The binder covers a surface of a bacterial EVE domain-containing protein that is made mostly of loops, with a few helix residues and one strand residue. Aromatic side chains lie there among arginines, acidic residues and small polar groups.

Target sequence: MAYWLVKSEPSAWSWQQQVAKGAKGEAWTGVRNFTARQNLVAMKKGDQAFFYHSNEGKEIVGIAEIIREAYPDPTDKTGRFVCVDIKADKPLKTPVTIAAVKADKRLADMALVKYSRLSVQPVTPAEWKMVCKMGGL

The starting design is a nanobody (VHH) of 117 residues: QLQLVESGGGLVQAGGSLRLSCTASGSIDNMGWFRQGPGKEREFVAYIDVVIGITYYADSVKGRFTISRDNAKNTLYLQMNSLKSEDTAVYYCAAFRDGRPPGKDVWGKGTRVTVSS

The two are predicted to dock like this:
């Protein structure tokens, strides 16, 4: 099992909207960074991802599950990009802000800290455990 | 609105070199070069993530082409060495908005490269 983080602007696609999709989930379209693309390609069904509200939220709000492995992104006209399908699994009891992550020296090497503009990122098992604890899980 | 302007195309003999430039009207992190040869579909050439510093190339150009960016000038470059007649194409600069929601890709008008034998 691998751990990830995915970013979404809440004004466009929020955690609440993701939850409303239920078990059918939603295609995670719009990835246009090749490193983020390679991270999607590496995902396996059953992997877990933090759901991060970017821009206006700047916080991790929930945990999602990968339910369909990478396939061509239907919003991409170049043929180079892929998407996965995810569903909401559970919210964090307390959202974990980017400020809280940056303030914790144990998370200094987390991709969320180092690569702020990377929309799909790996998370180490140690980082996953720490952030889940910060989120009251 | 982001705009991309390519320059540097022209006629060059096989084995020669050219450097293409693409000036962006604003800051963007995900850029690349595509090309369309005579009678062919547009194909990927090279891509750079300017934040991470990672580059990607199509197999047909690896070792011959180098993509780079001058962040101070908002300018993307493609250094093309050891040019072949197969490299004859209109070269397009493209910029991509990464993440949700899906954004529209931005394309330049293209710059023509002709490689003569």
């Amino acid at each position: 099992m691998a751990y990830w983080l995915v970013k979404s602007e809440p004004s466009a696609w929020s955690w609440q909207q993701q939850v409303a999709k239920g078990a059918k989930g939603e295609a995670w379209t719009g990835v246009r960074n090749f490193t983020a693309r390679q991270n999607l390609v590496a995902m396996k069904k059953g992997d877990q991802a933090f759901f991060y509200h970017s821009n206006e939220g700047k916080e991790i709000v929930g945990i999602a599950e990968i339910i369909r492995e990478a396939y061509p992104d239907p919003t991409d006209k170049t043929g180079r990009f892929v998407c996965v399908d995810i569903k909401a699994d559970k919210p964090l009891k307390t959202p974990v802000t980017i400020a809280a992550v940056k303030a914790d020296k144990r998370l200094a090497d987390m991709a969320l800290v180092k690569y702020s503009r990377l929309s799909v990122q790996p998370v180490t098992p140690a980082e996953w455990k720490m952030v889940c604890k910060m989120g009251g899980l | 609105q982001l705009q991309l302007v390519e320059s540097g195309g022209g006629l060059v003999q096989a084995g020669g070199s050219l450097r293409l430039s693409c000036t962006a009207s604003g800051s963007i992190d995900n850029m690349g070069w595509f090309r369309q040869g005579p009678g062919k579909e547009r194909e990927f050439v090279a891509y750079i993530d300017v934040v991470i510093g990672i580059t990607y190339y199509a197999d047909s150009v690896k070792g011959r082409f180098t993509i780079s960016r001058d962040n101070a000038k908002n300018t993307l470059y493609l250094q093309m060495n050891s040019l072949k007649s197969e490299d004859t194409a209109v070269y397009y600069c493209a910029a991509f908005r990464d993440g949700r929601p899906p954004g529209k890709d931005v394309w330049g008008k293209g710059t023509r490269v002709t490689v003569s034998s």

Numbering runs sequentially along each chain and follows no antibody scheme. Every structure here is modelled, and every effect on binding comes from a computed score rather than an experiment. Each candidate makes its changes to the best design so far, and changes always refer to binder residues.

## Candidate 1: N30H and V51I

With N30H and V51I, the design scores far below the start. Binder N30 originally hydrogen-bonds to target N33, while binder V51 rests against target R117. Both replacements are larger and may crowd these sites, but the candidate cannot be placed reliably on the target, so its contacts are unknown.

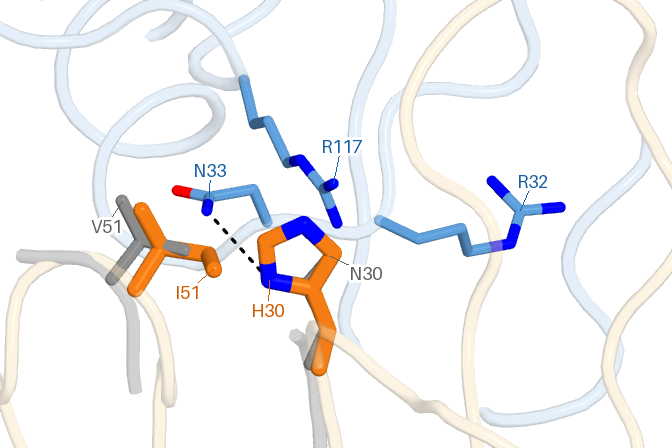
N30H and V51I near target R32, N33 and R117, with old side chains gray, new ones orange and target residues blue. Each close-up shows one of several predicted models, with close polar atoms joined by dashes; some don't hold up in repeat predictions, and the text doesn't count them.

## Candidate 2: D98I and R100Y

Predicted affinity decreases sharply with D98I and R100Y. Binder D98 hydrogen-bonds to target S119 and the backbone of target R32 and N33. Binder R100 lies against target W13 and W28, forms a salt bridge with E26 and bonds to the A27 backbone. No dependable pose emerges, but isoleucine cannot make side-chain hydrogen bonds and tyrosine lacks arginine's charge, so either could be costly.

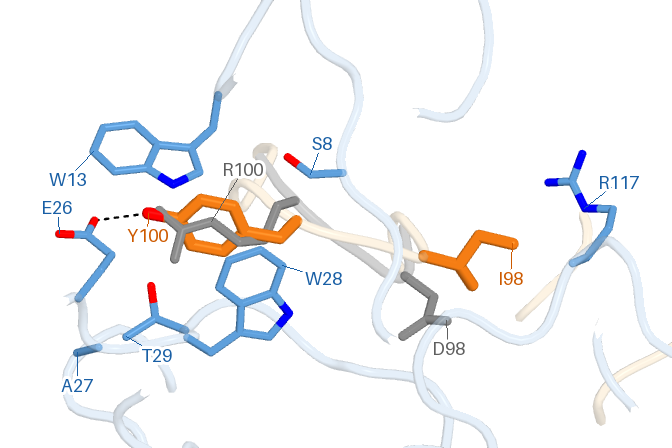
D98I and R100Y with target W13, E26, W28 and R117.

## Candidate 3: G99Q and R100W

Combining G99Q with R100W is expected to reduce affinity greatly. Binder G99 pairs with target G30 through a backbone hydrogen bond. Glutamine adds bulk at this close approach, and tryptophan cannot keep the salt bridge to target E26. The new placement is too uncertain to confirm either explanation.

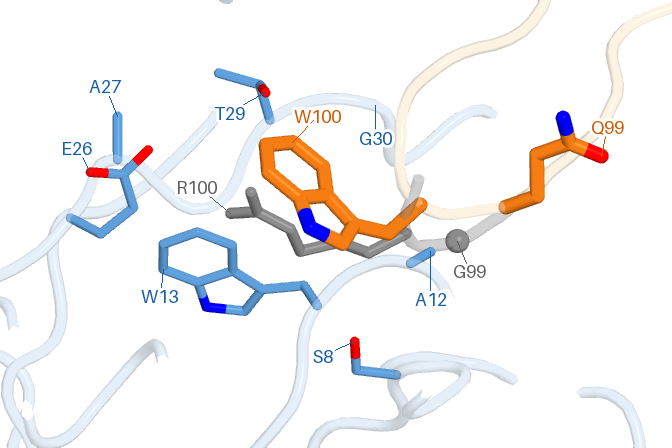
G99Q and R100W beside target W13, E26 and G30.

## Candidate 4: Y47V and R100S

The pair Y47V and R100S is far inferior by the score. Binder Y47 covers target N33 and F34 and hydrogen-bonds to the latter's backbone. Shortening both it and binder R100 probably strips contact from two separate patches, although there is no trustworthy pose to inspect.

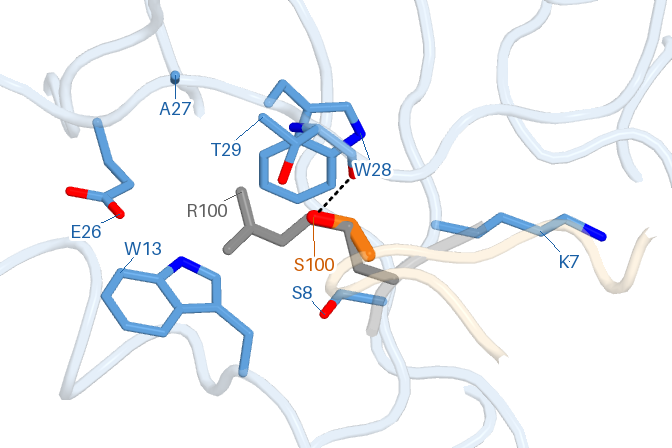
R100S facing target W13, E26 and W28.

## Candidate 5: G99A and R100H

With G99A and R100H, predicted affinity increases greatly, and this becomes the best design so far. Binder A99 keeps the backbone bond to target G30. Binder H100 still lies against target W13 and W28, trades the E26 salt bridge for a hydrogen bond, and adds packing against E26 and T29. It also bonds to the target T29 backbone and, through its own backbone, to target S8.

Elsewhere, binder P101 gains contact with target W13, and binder Y56 loses its bond to target T35. Histidine's compact, polar ring seems suited to this partly aromatic, partly polar patch, though this candidate cannot separate the two changes.

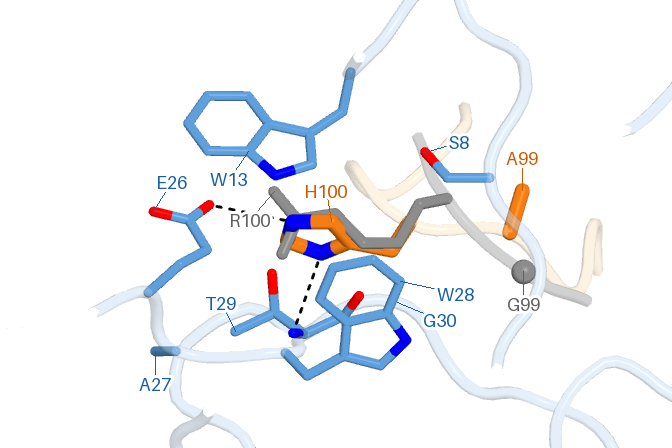
G99A and R100H among target S8, W13, E26, W28, T29 and G30.

## Candidate 6: N30H and Y56G

Adding N30H and Y56G gives a design that scores below candidate 5. Binder H30 touches target R32 instead of bonding to N33, and binder D49 loses its bond to that asparagine too. Glycine at binder position 56 removes the ring that met target F34. Either the polar or the aromatic loss could explain the decline.

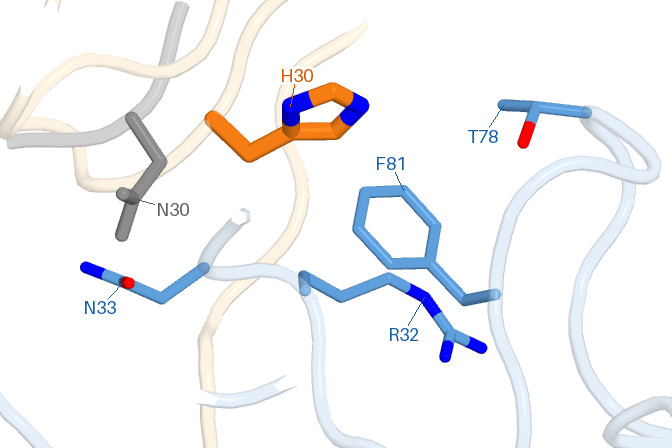
N30H next to target R32 and N33.

## Candidate 7: D98N and P102L

Together, D98N and P102L are expected to reduce affinity markedly. Binder N98 keeps the aspartate's hydrogen-bond partners but lacks its charge, which may matter near target R32. Binder P102 touches target T29, G30 and T75, whereas leucine keeps only T75. Binder H100 and P101 also lose contacts, suggesting that the loop sits less snugly.

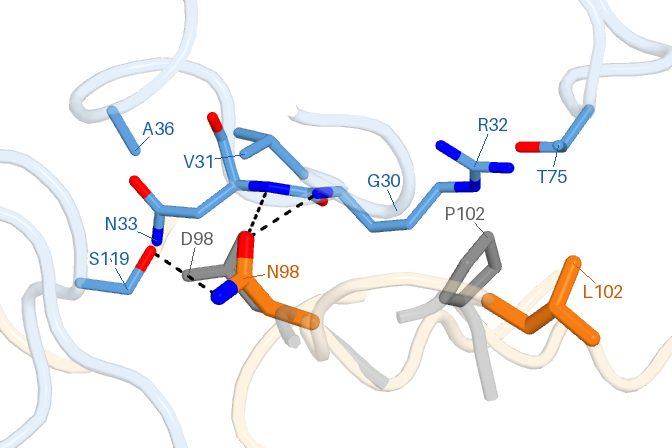
D98N and P102L with target G30, R32, N33, T75 and S119.

## Candidate 8: D29G and P101I

The candidate carrying D29G and P101I scores far below the best design so far. Glycine removes binder D29's salt bridge to target R117. Binder I101 touches target A12 and W13 just as proline does, but the neighboring H100 loses its bond to target S8 and its packing against target T29. The missing charge pair and the loss of proline's rigidity are both plausible causes.

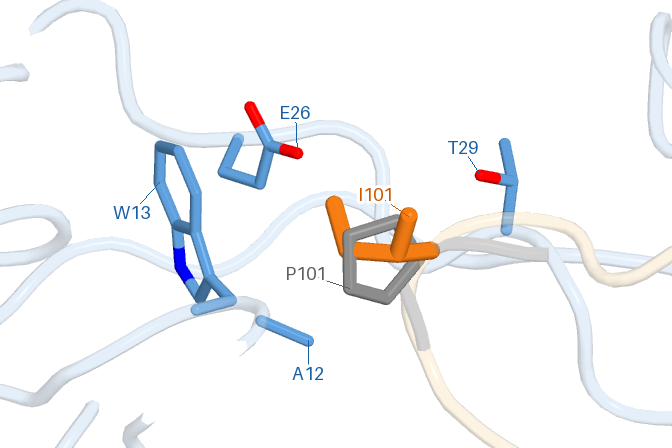
P101I beside target A12 and W13.

## Candidate 9: I54K and P102N

Predicted affinity is about unchanged by I54K and P102N, and neither is kept. Binder position 54 only grazes target T35 with either side chain. Binder N102 gives up most of the proline's packing, while binder Y56 gains hydrogen bonds to target T35, so gains and losses may cancel.

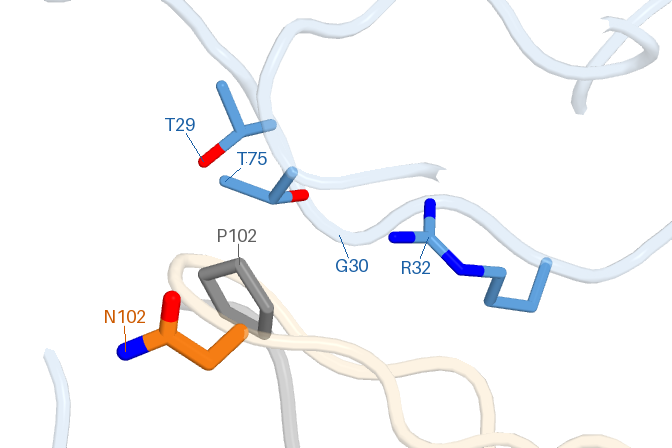
P102N near target T29, G30 and T75.

## Candidate 10: I54K and A99G

I54K with A99G scores roughly level with candidate 5, which stays in place. Binder K54 makes no lasting contact, and binder G99 retains the backbone bond to target G30, which needs no side chain. Since undoing the alanine makes little difference here, R100H probably supplies most of candidate 5's gain.

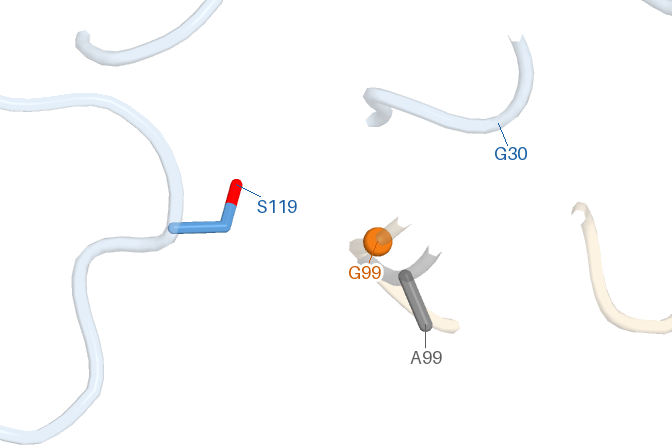
A99G with target G30 and S119.

## Candidate 11: V51E and I52Y

V51E and I52Y are expected to enhance affinity, and both are carried forward. Binder E51 presses against target R117, which valine only brushes in candidate 5. Binder Y52 meets target Y115, whereas isoleucine lies against target T35. An acid near arginine and a pairing of aromatic rings are both reasonable matches, although no salt bridge appears for E51 and neither change is tested alone.

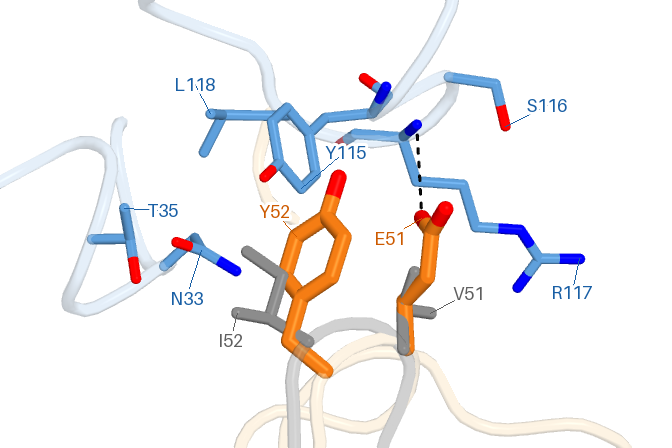
V51E and I52Y near target T35, Y115 and R117.

## Candidate 12: Y52F and D98F

With Y52F and D98F, the design is far inferior to candidate 11 by the score. Binder F52 keeps contact with target Y115 and adds T35 and L118. Binder F98 lies against target R117 and S119 but loses the hydrogen bonds to the target R32 and N33 backbone. The new nonpolar contact apparently cannot replace those bonds, though the lost tyrosine hydroxyl may also matter.

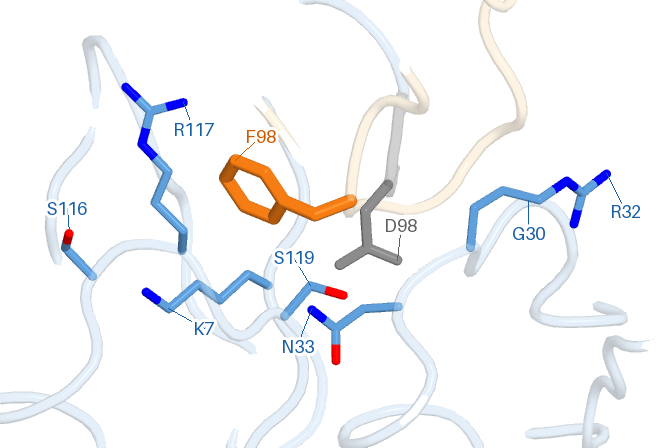
D98F among target R32, N33, R117 and S119.

## Candidate 13: D29L and Y52N

Predicted affinity decreases when D29L and Y52N are introduced. Binder L29 touches target R117 but cannot form the aspartate's salt bridge, and the shorter N52 loses target Y115 without finding another stable partner. Two adjacent target residues thus lose well-matched chemistry, and either loss could be responsible.

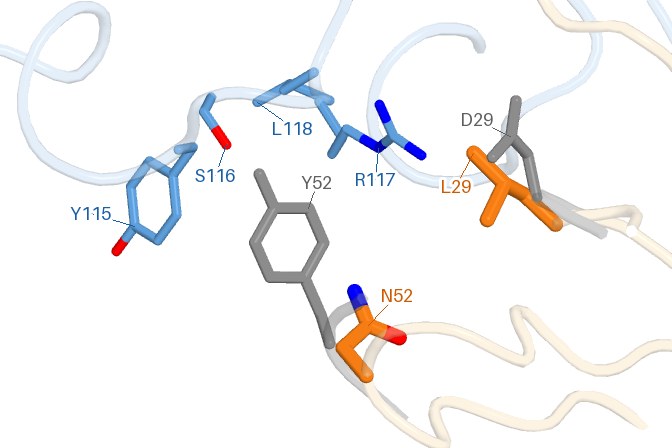
D29L and Y52N beside target Y115 and R117.

## Candidate 14: H100I and D105E

H100I paired with D105E scores far below the best design so far. Isoleucine cannot reproduce the histidine ring's hydrogen bonding around target E26 and T29. Binder D105 only skims target R32 in candidate 11, which makes H100I the likelier cause, but the modelled complex is too uncertain to settle this.

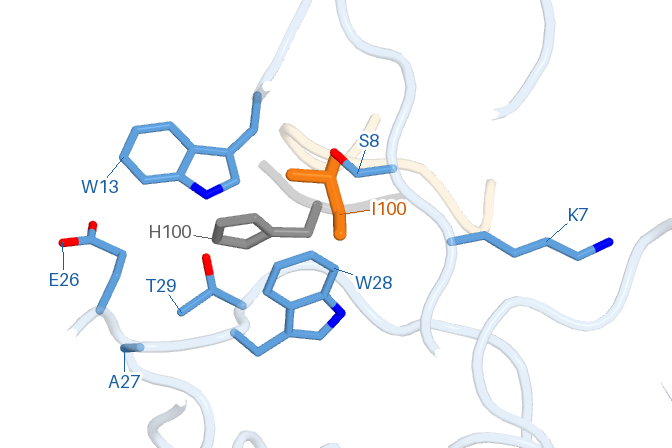
H100I facing target W13, E26, W28 and T29.

## Candidate 15: E51D and Y52R

The changes E51D and Y52R are expected to reduce affinity. Binder D51 stays against target R117 and adds a hydrogen bond to its backbone, while binder R52 still touches target Y115. Further hydrogen bonds appear elsewhere, so the contacts do not explain the decline.

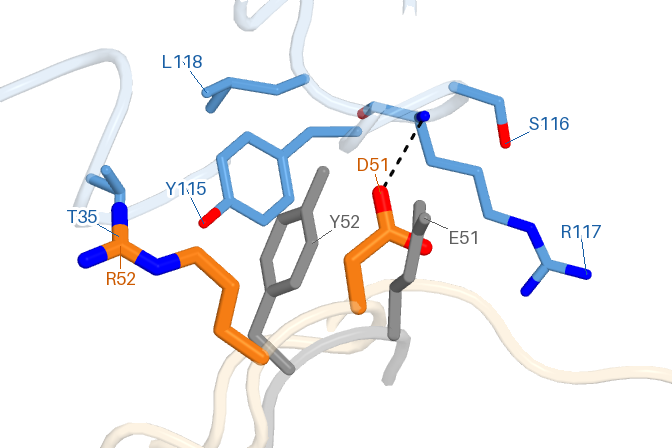
E51D and Y52R with target Y115, S116 and R117.

## Candidate 16: E51V and A99S

E51V with A99S scores above candidate 11 and becomes the best design so far. The restored binder V51 still contacts target R117, and binder S99 keeps the backbone bond to target G30. The gains lie elsewhere: binder Y52 now also reaches target R117, and binder F34 meets target R80. A subtle shift in fit may be responsible, and an acid at binder position 51 appears unnecessary.

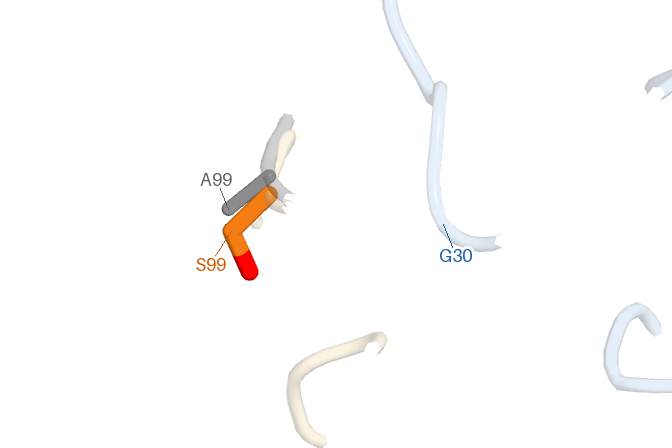
A99S next to target G30.

## Candidate 17: N30Q and H100E

After N30Q and H100E, predicted affinity decreases steeply. Glutamine lengthens the binder side chain that bonds to target N33, and glutamate would bring a negative charge close to target E26. Poor geometry and repulsion are plausible, but no reliable pose is available to show them.

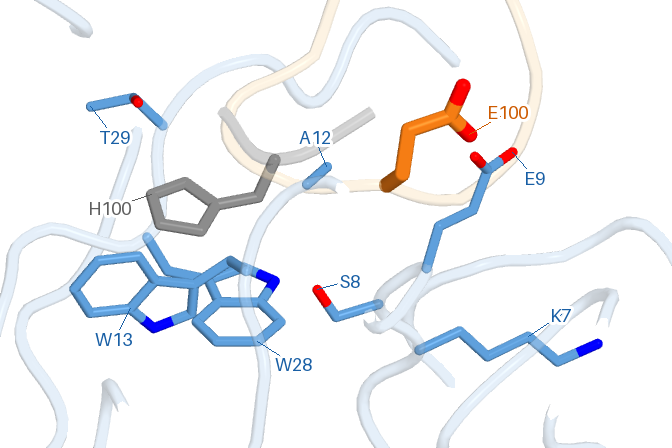
H100E near target W13, W28 and T29.

## The resulting design

Candidate 16 is the best overall. It differs from the start by I52Y, G99S and R100H, scores far above it and has a confidently predicted interface.

Its sequence is: QLQLVESGGGLVQAGGSLRLSCTASGSIDNMGWFRQGPGKEREFVAYIDVVYGITYYADSVKGRFTISRDNAKNTLYLQMNSLKSEDTAVYYCAAFRDSHPPGKDVWGKGTRVTVSS

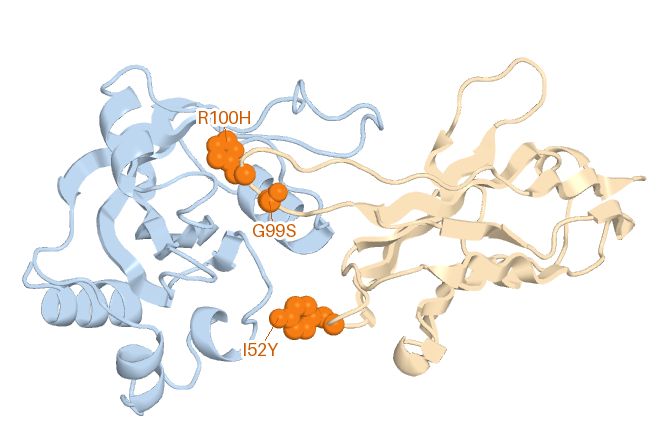
The whole complex, with the target pale blue, the binder pale orange and the side chains that differ from the start as orange spheres.

## What this target wants from a binder

The predictions favor histidine at binder position 100, where a small polar ring can lie against target W13 and W28 while hydrogen-bonding to E26 and T29. They also favor binder D98 bonded to the target R32 and N33 backbone, binder N30 bonded to target N33, and binder D29 paired with target R117.

Aromatic residues carry much of the remaining modelled interface. Binder Y47 and Y56 cover target F34, while binder Y52 lies against target Y115 and R117 and bonds to the backbone of S116 and R117. Small residues suit binder position 99, valine suffices at 51, and proline is the safer choice at 101.

The predictions disfavor hydrophobic replacements for binder D29 or D98, longer side chains at 30, removing the interface tyrosine rings, and larger rings, an acid, isoleucine or serine at 100. Because every candidate changes two residues, these preferences for individual positions remain inferences.